User: The target is ketosteroid isomerase from Acidobacteriota.

Target sequence: MASNNVETLRAAHESWNRRDFAGVVRNSAESLVYTDNARSLSLNGPDKFREWTEAWAKAFSDGRITKPEYIDAGDIVIARFTAEGTNDGPFGSLPPTGGKMSLPFCEICHFDKQGRIVSGGCYYDQYTLLTQLGHIQPLAEAA

Starting minibinder sequence: MSPLLRAKRDFFYKVVRKSKSPARARRAERKGDAVFDRADREGRMLILLDVIALDSIAGDALRD

This is the structural model for those sequences.
């Protein structure tokens, strides 16, 4: 059976898909540290994490988390999913391009005994994203 | 400078000019210029390291 921790993470992802940002952070501990490992950003506390999730939604107003799969490791849950969307807002210091994101993510979250997320992080390929958006020159394939 | 590269530079200026410190904004513009001017001189689009540098420059400019 799916653990409560898996359901907590699934609910956060579903909340993001609905743009329910209060729901995204509802089960985060006040001491949360969340890391965007592609950009080496540490987001301390639920408010900073929420801002980060809002920035993704602004960059991709049609953005969705799709095809989620969850691995239950007790007090650790691993999620893999595809982030999809059209770049119609700023991404960091870069303007929108209308480019389409289709990008695998891996997210690892750690839970306390009360079922709150106390730490987490995501992994994605920033080169692939920036190439999909047309911001950087792709590497030439060797023949 | 290509029109696309110039548009990205101009957008970068808009981002860093949101700093509450005019001195930090001006410094960020100068550091950003070095990134964009190099890409222009080399006749290329931005590369990943350029974007990493620009994000770091903007982050420093916008710190409270």
């Amino acid at each position: 059976m799916a653990s409560n921790n898996v359901e907590t993470l699934r609910a956060a992802h579903e909340s993001w898909n609905r743009r329910d940002f209060a729901g995204v952070v509802r089960n985060s501990a006040e001491s949360l540290v969340y890391t965007d490992n592609a950009r080496s950003l540490s987001l301390n506390g639920p408010d900073k994490f929420r801002e980060w999730t809002e920035a993704w939604a602004k960059a991709f107003s049609d953005g969705r988390i799709t095809k989620p799969e969850y691995i239950d490791a007790g007090d650790i849950v691993i999620a893999r999913f595809t982030a999809e969307g059209t770049n119609d807002g700023p991404f960091g210091s870069l303007p929108p391009t209308g480019g389409k994101m289709s990008l695998p993510f891996c997210e690892i979250c750690h839970f306390d005994k009360q079922g709150r997320i106390v730490s987490g992080g995501c992994y994605y390929d920033q080169y692939t994203l920036l190439t999909q958006l047309g911001h950087i020159q792709p590497l030439a394939e060797a023949a | 400078m290509s029109p696309l590269l110039r548009a990205k530079r101009d957008f970068f200026y808009k981002v860093v000019r949101k700093s509450k410190s005019p001195a930090r904004a001006r410094r960020a513009e100068r550091k950003g210029d070095a990134v964009f001017d190099r890409a222009d001189r080399e006749g290329r689009m931005l590369i990943l390291l350029d974007v990493i540098a620009l994000d770091s420059i903007a982050g420093d400019a916008l710190r409270d």

All structures and binding effects discussed here are computed predictions, not measurements.

The first round is I47T, at a binder loop residue that only grazes target I136. Does this replacement weaken or strengthen the binder's grip?

Expert: It strengthens the predicted grip, so I47T enters the baseline, the best design so far. Threonine also just grazes target I136, and binder L46 loses its backbone hydrogen bond to target Q137. A small polar side chain may suit this loop better, but the contacts do not explain the gain.

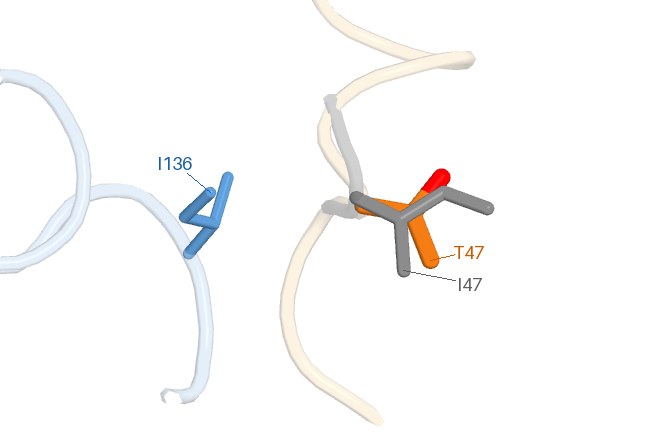
I47T beside target I136, with the old side chain in gray, the new one in orange and the target in blue. Each close-up shows one of several predicted models, with close polar atoms joined by dashes; the text goes by what most predictions agree on, which may be fewer bonds.

User: Binder M45, in the same loop, rests against target I136 and Q137. Characterise the effect of M45F on binding.

Expert: Unfavourable: predicted binding suffers, and M45 stays. Phenylalanine meets the same target residues, so its rigid ring may simply fit them less well than flexible methionine does.

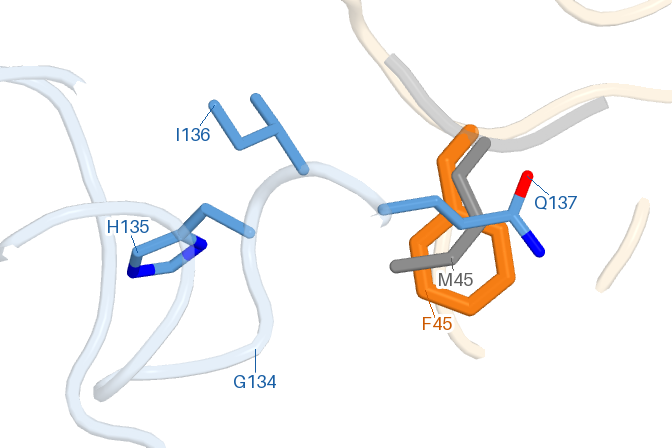
M45F with target G134, H135, I136 and Q137.

User: Binder K8, in helix 1, lies against target P95 and hydrogen-bonds to the backbone and side chain of target H135. Consider K8Y. Does it raise, lower or preserve binding?

Expert: It lowers predicted binding sharply, and the baseline stands. No reliable bound arrangement emerges. A bulky ring probably cannot deliver a hydrogen-bonding group where the slender lysine does.

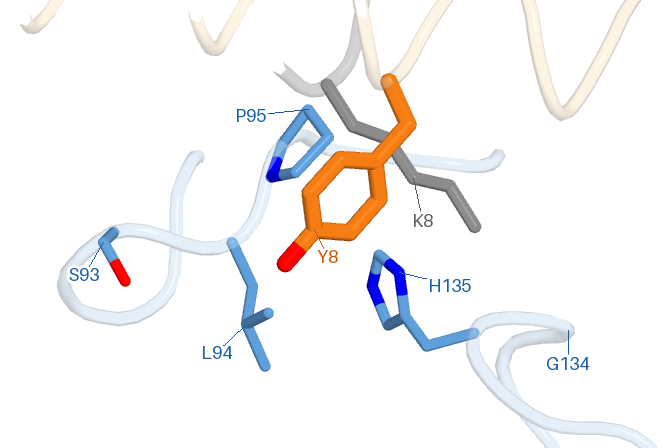
K8Y with target S93, L94, P95, G134 and H135.

User: Target S93 is touched by binder F12 in helix 1, and in helix 3 it is brushed by binder L54 and hydrogen-bonded by D55. Does F12K/L54M/D55I make a better or a worse binder?

Expert: A far worse binder in the predictions, so none of these is kept. The variant cannot be placed on the target with confidence. Isoleucine cannot make aspartate's hydrogen bond, which is a plausible cause, though the replacements are not separated here.

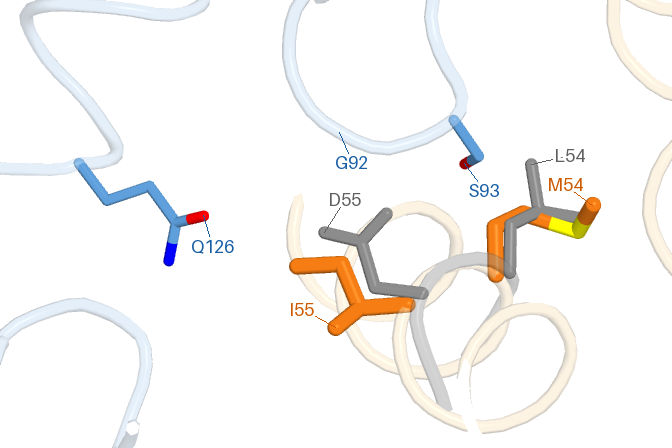
D55I and L54M laid onto the earlier design's pose, with target G92, S93 and Q126.

User: Does K8Q, at the binder lysine that contacts target P95 and hydrogen-bonds to H135, weaken or strengthen the grip?

Expert: It strengthens the modelled grip greatly, and the baseline becomes K8Q/I47T. Glutamine keeps the contact with target P95 and the bonds to the backbone and side chain of H135, while binder F12 no longer presses on target S93. Since position 8 has the same partners, the reason is uncertain. A neutral amide may make these bonds with better geometry, or at a lower cost in shed water, than a charged amine.

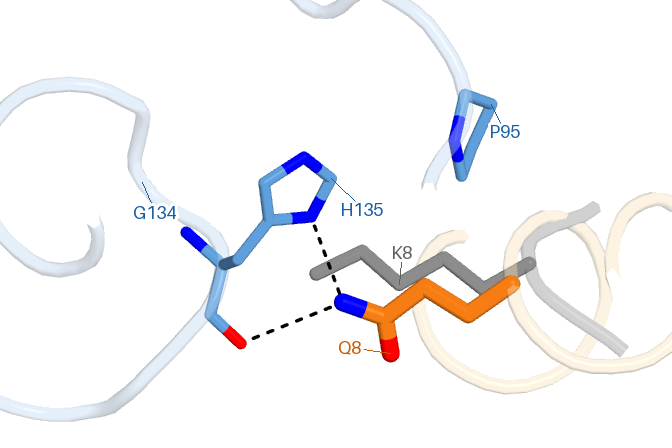
K8Q with target P95, G134 and H135.

User: Binder L48, in helix 3, sits against Q126 and Y127 on a target helix. What is the effect of L48V?

Expert: Unfavourable: computed binding suffers, and L48 stays. Valine touches target Y127 and L130 but gives up Q126, which suggests that the shorter, branched side chain covers this patch less well.

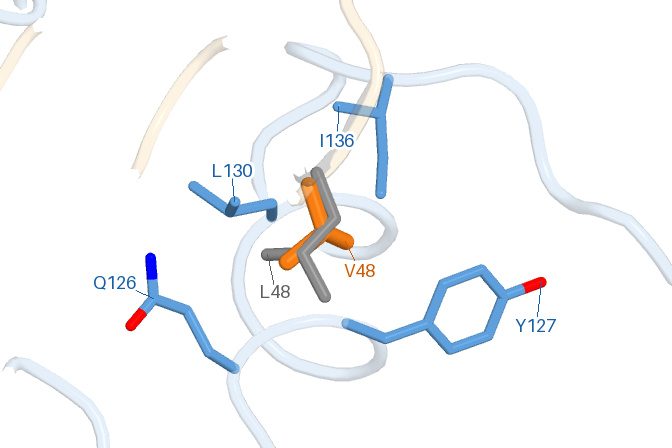
L48V with target Q126, Y127, L130 and I136.

User: Binder loop residue L46 skims target H135, I136 and Q137, while binder L54 brushes target S93 and D55 hydrogen-bonds to it. Does L46P/L54Y/D55V raise, lower or preserve binding?

Expert: It lowers predicted binding steeply, leaving the baseline as it is. There is no dependable model of this complex. Valine cannot hydrogen-bond through its side chain, and proline may distort the loop, but no single replacement can be blamed.

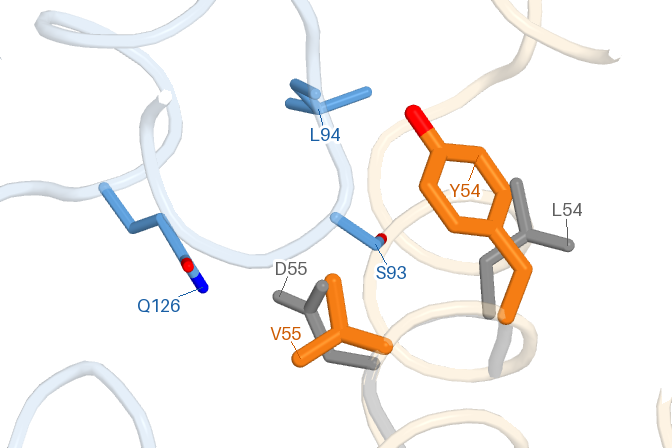
D55V and L54Y overlaid on the earlier design's pose, with target S93, L94 and Q126.

User: Binder F11, in helix 1, nestles against target loop residues P90, S93, L94 and P95. Does F11W give a better or a worse binder?

Expert: A worse binder, as modelled, so F11 remains. Tryptophan keeps target P90, L94 and P95 and reaches P96, but loses S93. The larger ring seems to fit this loop less snugly than phenylalanine.

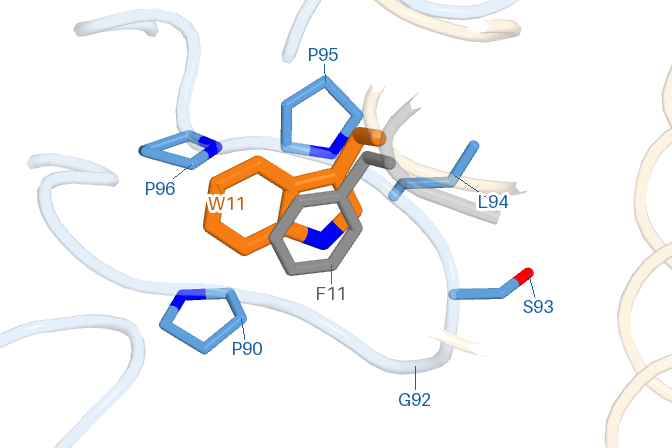
F11W with target P90, S93, L94, P95 and P96.

User: Binder L4, in helix 1, lightly touches target G134, binder L46 skims target H135 to Q137, and binder D55 bonds to target S93. Does L4M/L46Y/D55N weaken or strengthen the grip?

Expert: It weakens the predicted grip greatly and is dropped. Binder M4 grazes target T97 and G134, Y46 meets target L94 and bonds backbone to backbone with Q137, and N55 still bonds to target S93. Binder M45 also gains contact with target H135. These contacts do not explain the loss; the missing charge at position 55 is one possibility.

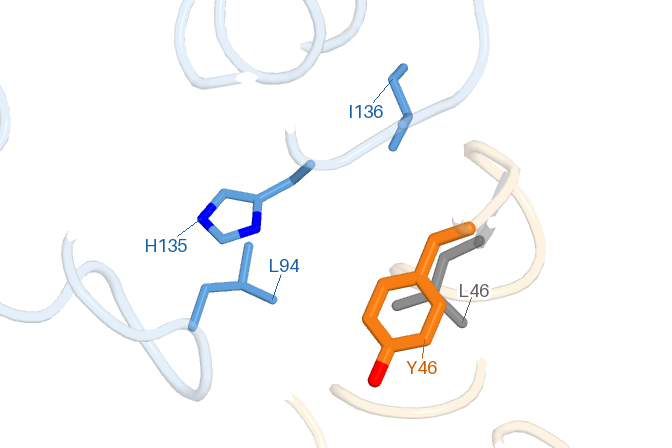
L46Y with target L94, H135 and I136.

User: Characterise the effect of D55L alone, replacing the binder aspartate that hydrogen-bonds to target S93.

Expert: Strongly unfavourable: predicted binding suffers badly, and D55 stays. The binder has no well-defined placement. Leucine is close to aspartate in shape but nonpolar, so the polar, charged group is probably what matters.

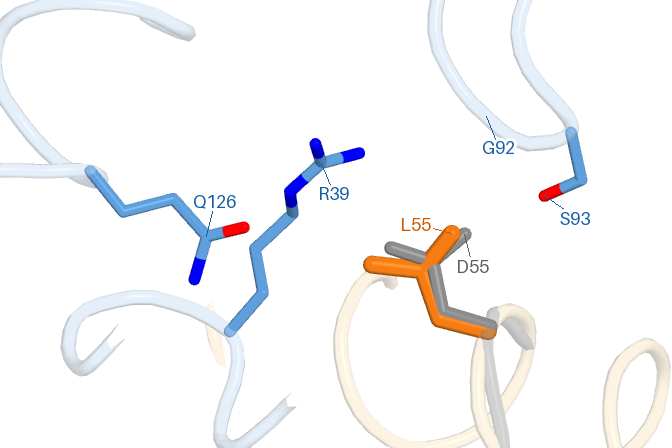
D55L laid onto the earlier design's pose, with target R39, G92, S93 and Q126.

User: Consider D55F, at that same partner of target S93. Does it raise, lower or preserve binding?

Expert: It lowers computed binding by a wide margin, and the baseline holds. Again no trustworthy complex emerges. A larger hydrophobic surface apparently cannot stand in for the carboxylate facing the target's serine.

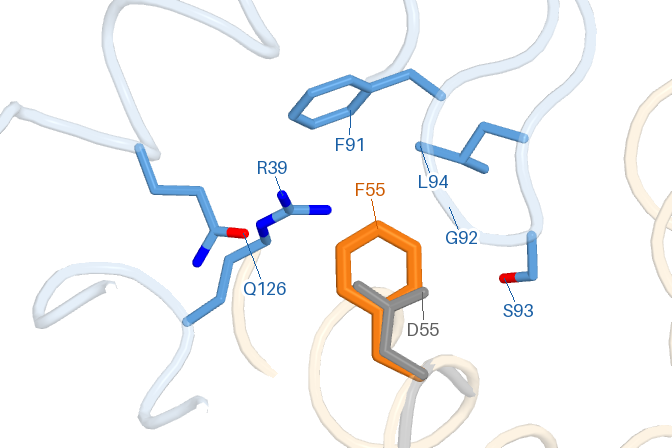
D55F overlaid on the earlier design's pose, with target R39, F91, G92, S93, L94 and Q126.

User: Does L48D, at the binder leucine lying against target Q126 and Y127, make a better or a worse binder?

Expert: A much worse binder by prediction, so leucine is retained. The bound position becomes uncertain. Aspartate likely removes useful hydrophobic contact and puts a charge where it is costly to bury.

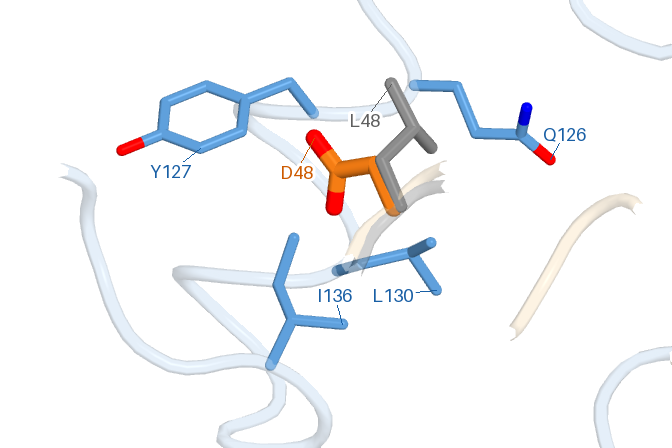
L48D laid onto the earlier design's pose, with target Q126, Y127, L130 and I136.

User: Binder F11 contacts target P90, S93, L94 and P95. In helix 3, binder I52 grazes target Q126 and A53 has no lasting target contact. Does F11W/I52L/A53F weaken or strengthen the grip?

Expert: It weakens the modelled grip severely and is not kept. Binder W11 retains the old ring's partners and adds target P96, L52 still grazes target Q126, and F53 finds no stable partner. The drop is larger than for F11W alone, so the helix 3 replacements may add harm that the contacts do not reveal.

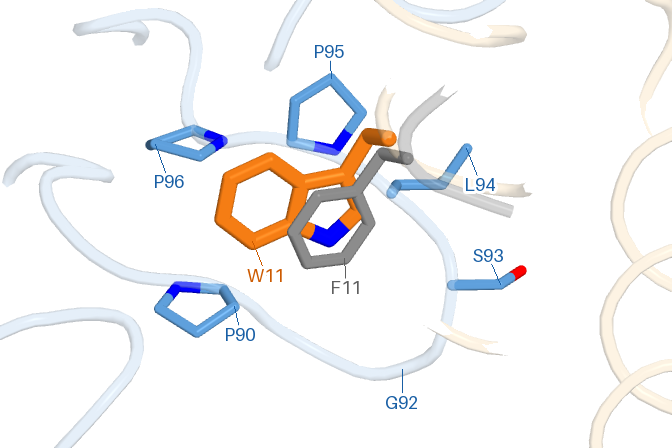
F11W with target P90, G92, S93, L94, P95 and P96.

User: Binder A7, in helix 1, just reaches target P95, while binder R38 in helix 2 and G59 in helix 3 make no consistent target contact. Characterise the effect of A7R/R38E/G59R.

Expert: Favourable: predicted binding improves, and all three join K8Q/I47T in the baseline. Binder R7 still only brushes target P95 and E38 stays out of the interface, while R59 now lies against L41 on a target strand. Arginine's long aliphatic stem may cover that leucine, and replacing glycine may steady the helix, but the credit belongs to the set.

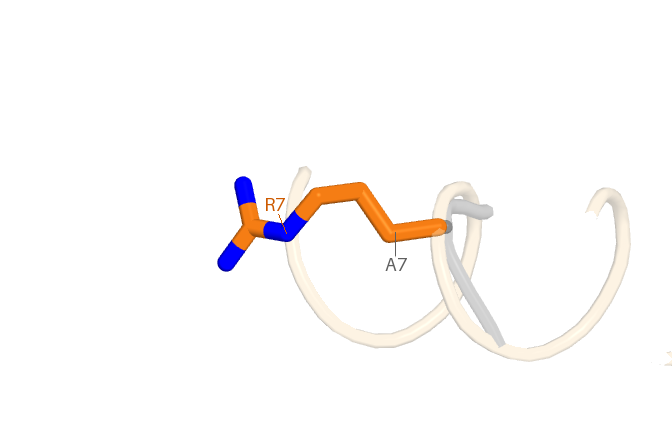
A7R, with no target residue close enough to be drawn.

User: Consider F11L, at the binder ring resting on target P90, S93, L94 and P95. Does it raise, lower or preserve binding?

Expert: It lowers predicted binding drastically, so F11 stays. The variant has no convincing bound structure. With tryptophan also unfavourable, the target loop seems to prefer a flat aromatic face of phenylalanine's size, a shape well suited to proline rings.

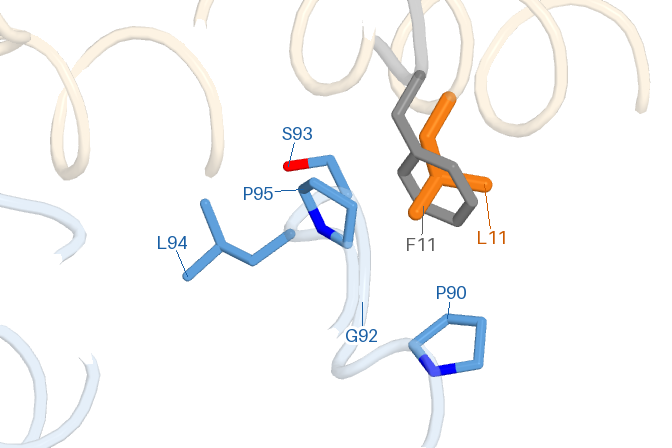
F11L with target P90, G92, S93, L94 and P95.

User: Binder L4 grazes target G134, F11 rests on the target's P90 to P95 loop, and binder L48 meets target Q126 and Y127. Does L4Y/F11W/L48Y make a better or a worse binder?

Expert: A far worse binder, as computed, and the baseline is unchanged. Binder Y4 bonds to the target H135 backbone. W11 adds target P96 and a bond to the L94 backbone, and Y48 adds target L130, I136 and a bond to Q126. Binder R7 also settles onto target P95. However, binder Q8 loses its bond to the H135 backbone, and D55 its bond to target S93. The larger rings may gain their contacts by displacing more valuable ones.

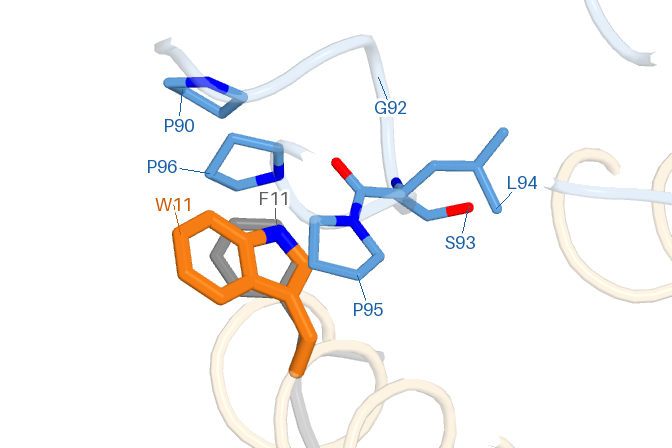
F11W beside target P90, S93, L94, P95 and P96.

User: In the current baseline, binder L46 shares a backbone hydrogen bond with target Q137, L48 contacts target Q126 and Y127, and R59 contacts target L41. Does L46R/L48M/R59Y weaken or strengthen the grip?

Expert: It weakens the expected grip greatly and is set aside. The modelled placement is too uncertain to give new contacts. Every replacement alters an interface position, so this round cannot assign the cause.

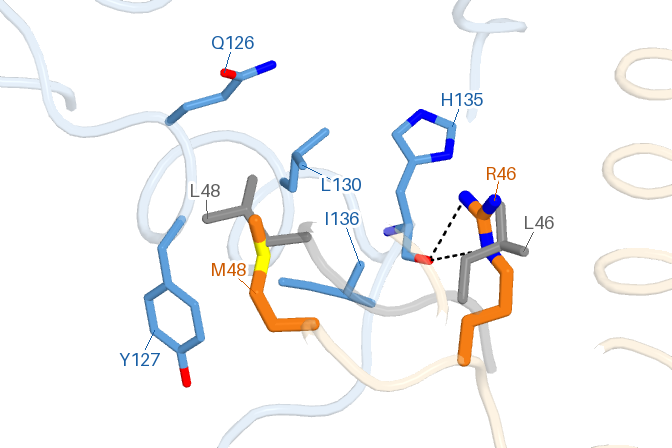
L48M and L46R with target Q126, Y127, L130, H135 and I136.

User: Binder Q8 touches target P95 and bonds to the backbone and side chain of H135. What is the effect of Q8H?

Expert: Very unfavourable: predicted binding suffers heavily, and Q8 stays. Histidine lies against target P95 and H135 and still bonds to the H135 side chain, but the backbone bond disappears. Like tyrosine, it probably lacks the flexible reach that lysine and glutamine have here.

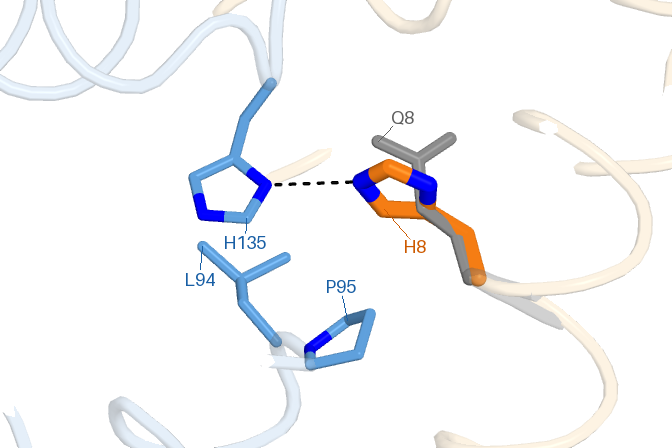
Q8H with target L94, P95 and H135.

User: Consider R59Y alone, at the binder arginine lying on target L41. Does it raise, lower or preserve binding?

Expert: It lowers modelled binding sharply, so R59 is kept. Tyrosine makes no sustained contact with the target, suggesting that arginine's reach to L41, or its charge, is useful. This replacement could also account for the previous loss with L46R/L48M/R59Y, without clearing the other two.

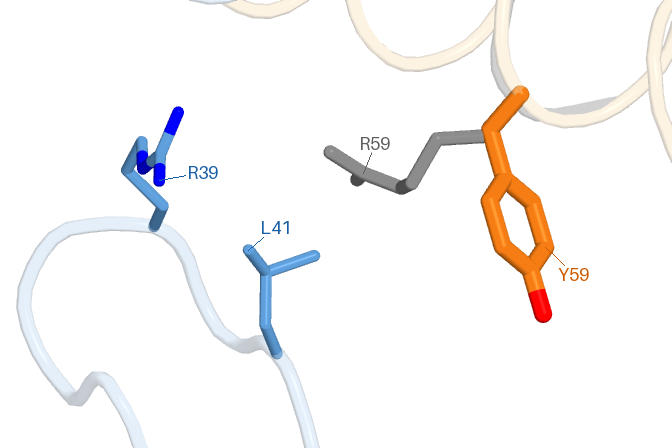
R59Y with target R39 and L41.

User: Which design is best overall, and what does this target want from a binder?

Expert: The best is A7R/K8Q/R38E/I47T/G59R, predicted to bind far better than the start, with a confidently modelled interface.

Its sequence is: MSPLLRRQRDFFYKVVRKSKSPARARRAERKGDAVFDEADREGRMLTLLDVIALDSIARDALRD

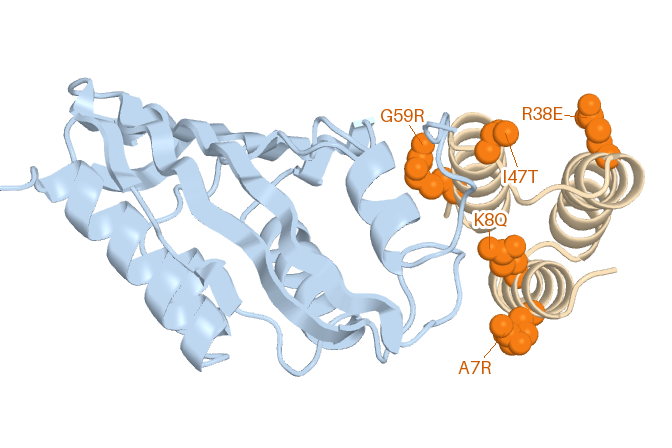
The whole final complex, with the target in pale blue, the binder in pale orange and the side chains that differ from the start as orange spheres.

On binder helix 1, the predictions favour glutamine at position 8, lying on target P95 and bonding to the backbone and side chain of H135. They favour phenylalanine at 11 against target P90, S93, L94 and P95. Binder V15 adds a contact with target S93, though no round varies it.

On helix 3, they favour leucine at 48 against target Q126 and Y127, aspartate at 55 bonding to target S93, and arginine at 59 reaching target L41. Binder V51, also unvaried, covers target L130. In the preceding binder loop, methionine at 45 suits target I136 and Q137, the L46 backbone bonds to target Q137, and threonine is preferred to isoleucine at 47.

The predictions argue against rings at binder position 8, leucine or tryptophan at 11, phenylalanine at 45, valine or aspartate at 48, hydrophobic residues at 55 and tyrosine at 59. Extra contacts from bulkier residues are no guarantee of better predicted binding. What the predictions favour is closely fitted packing that leaves the hydrogen bonds to target H135 and S93 intact.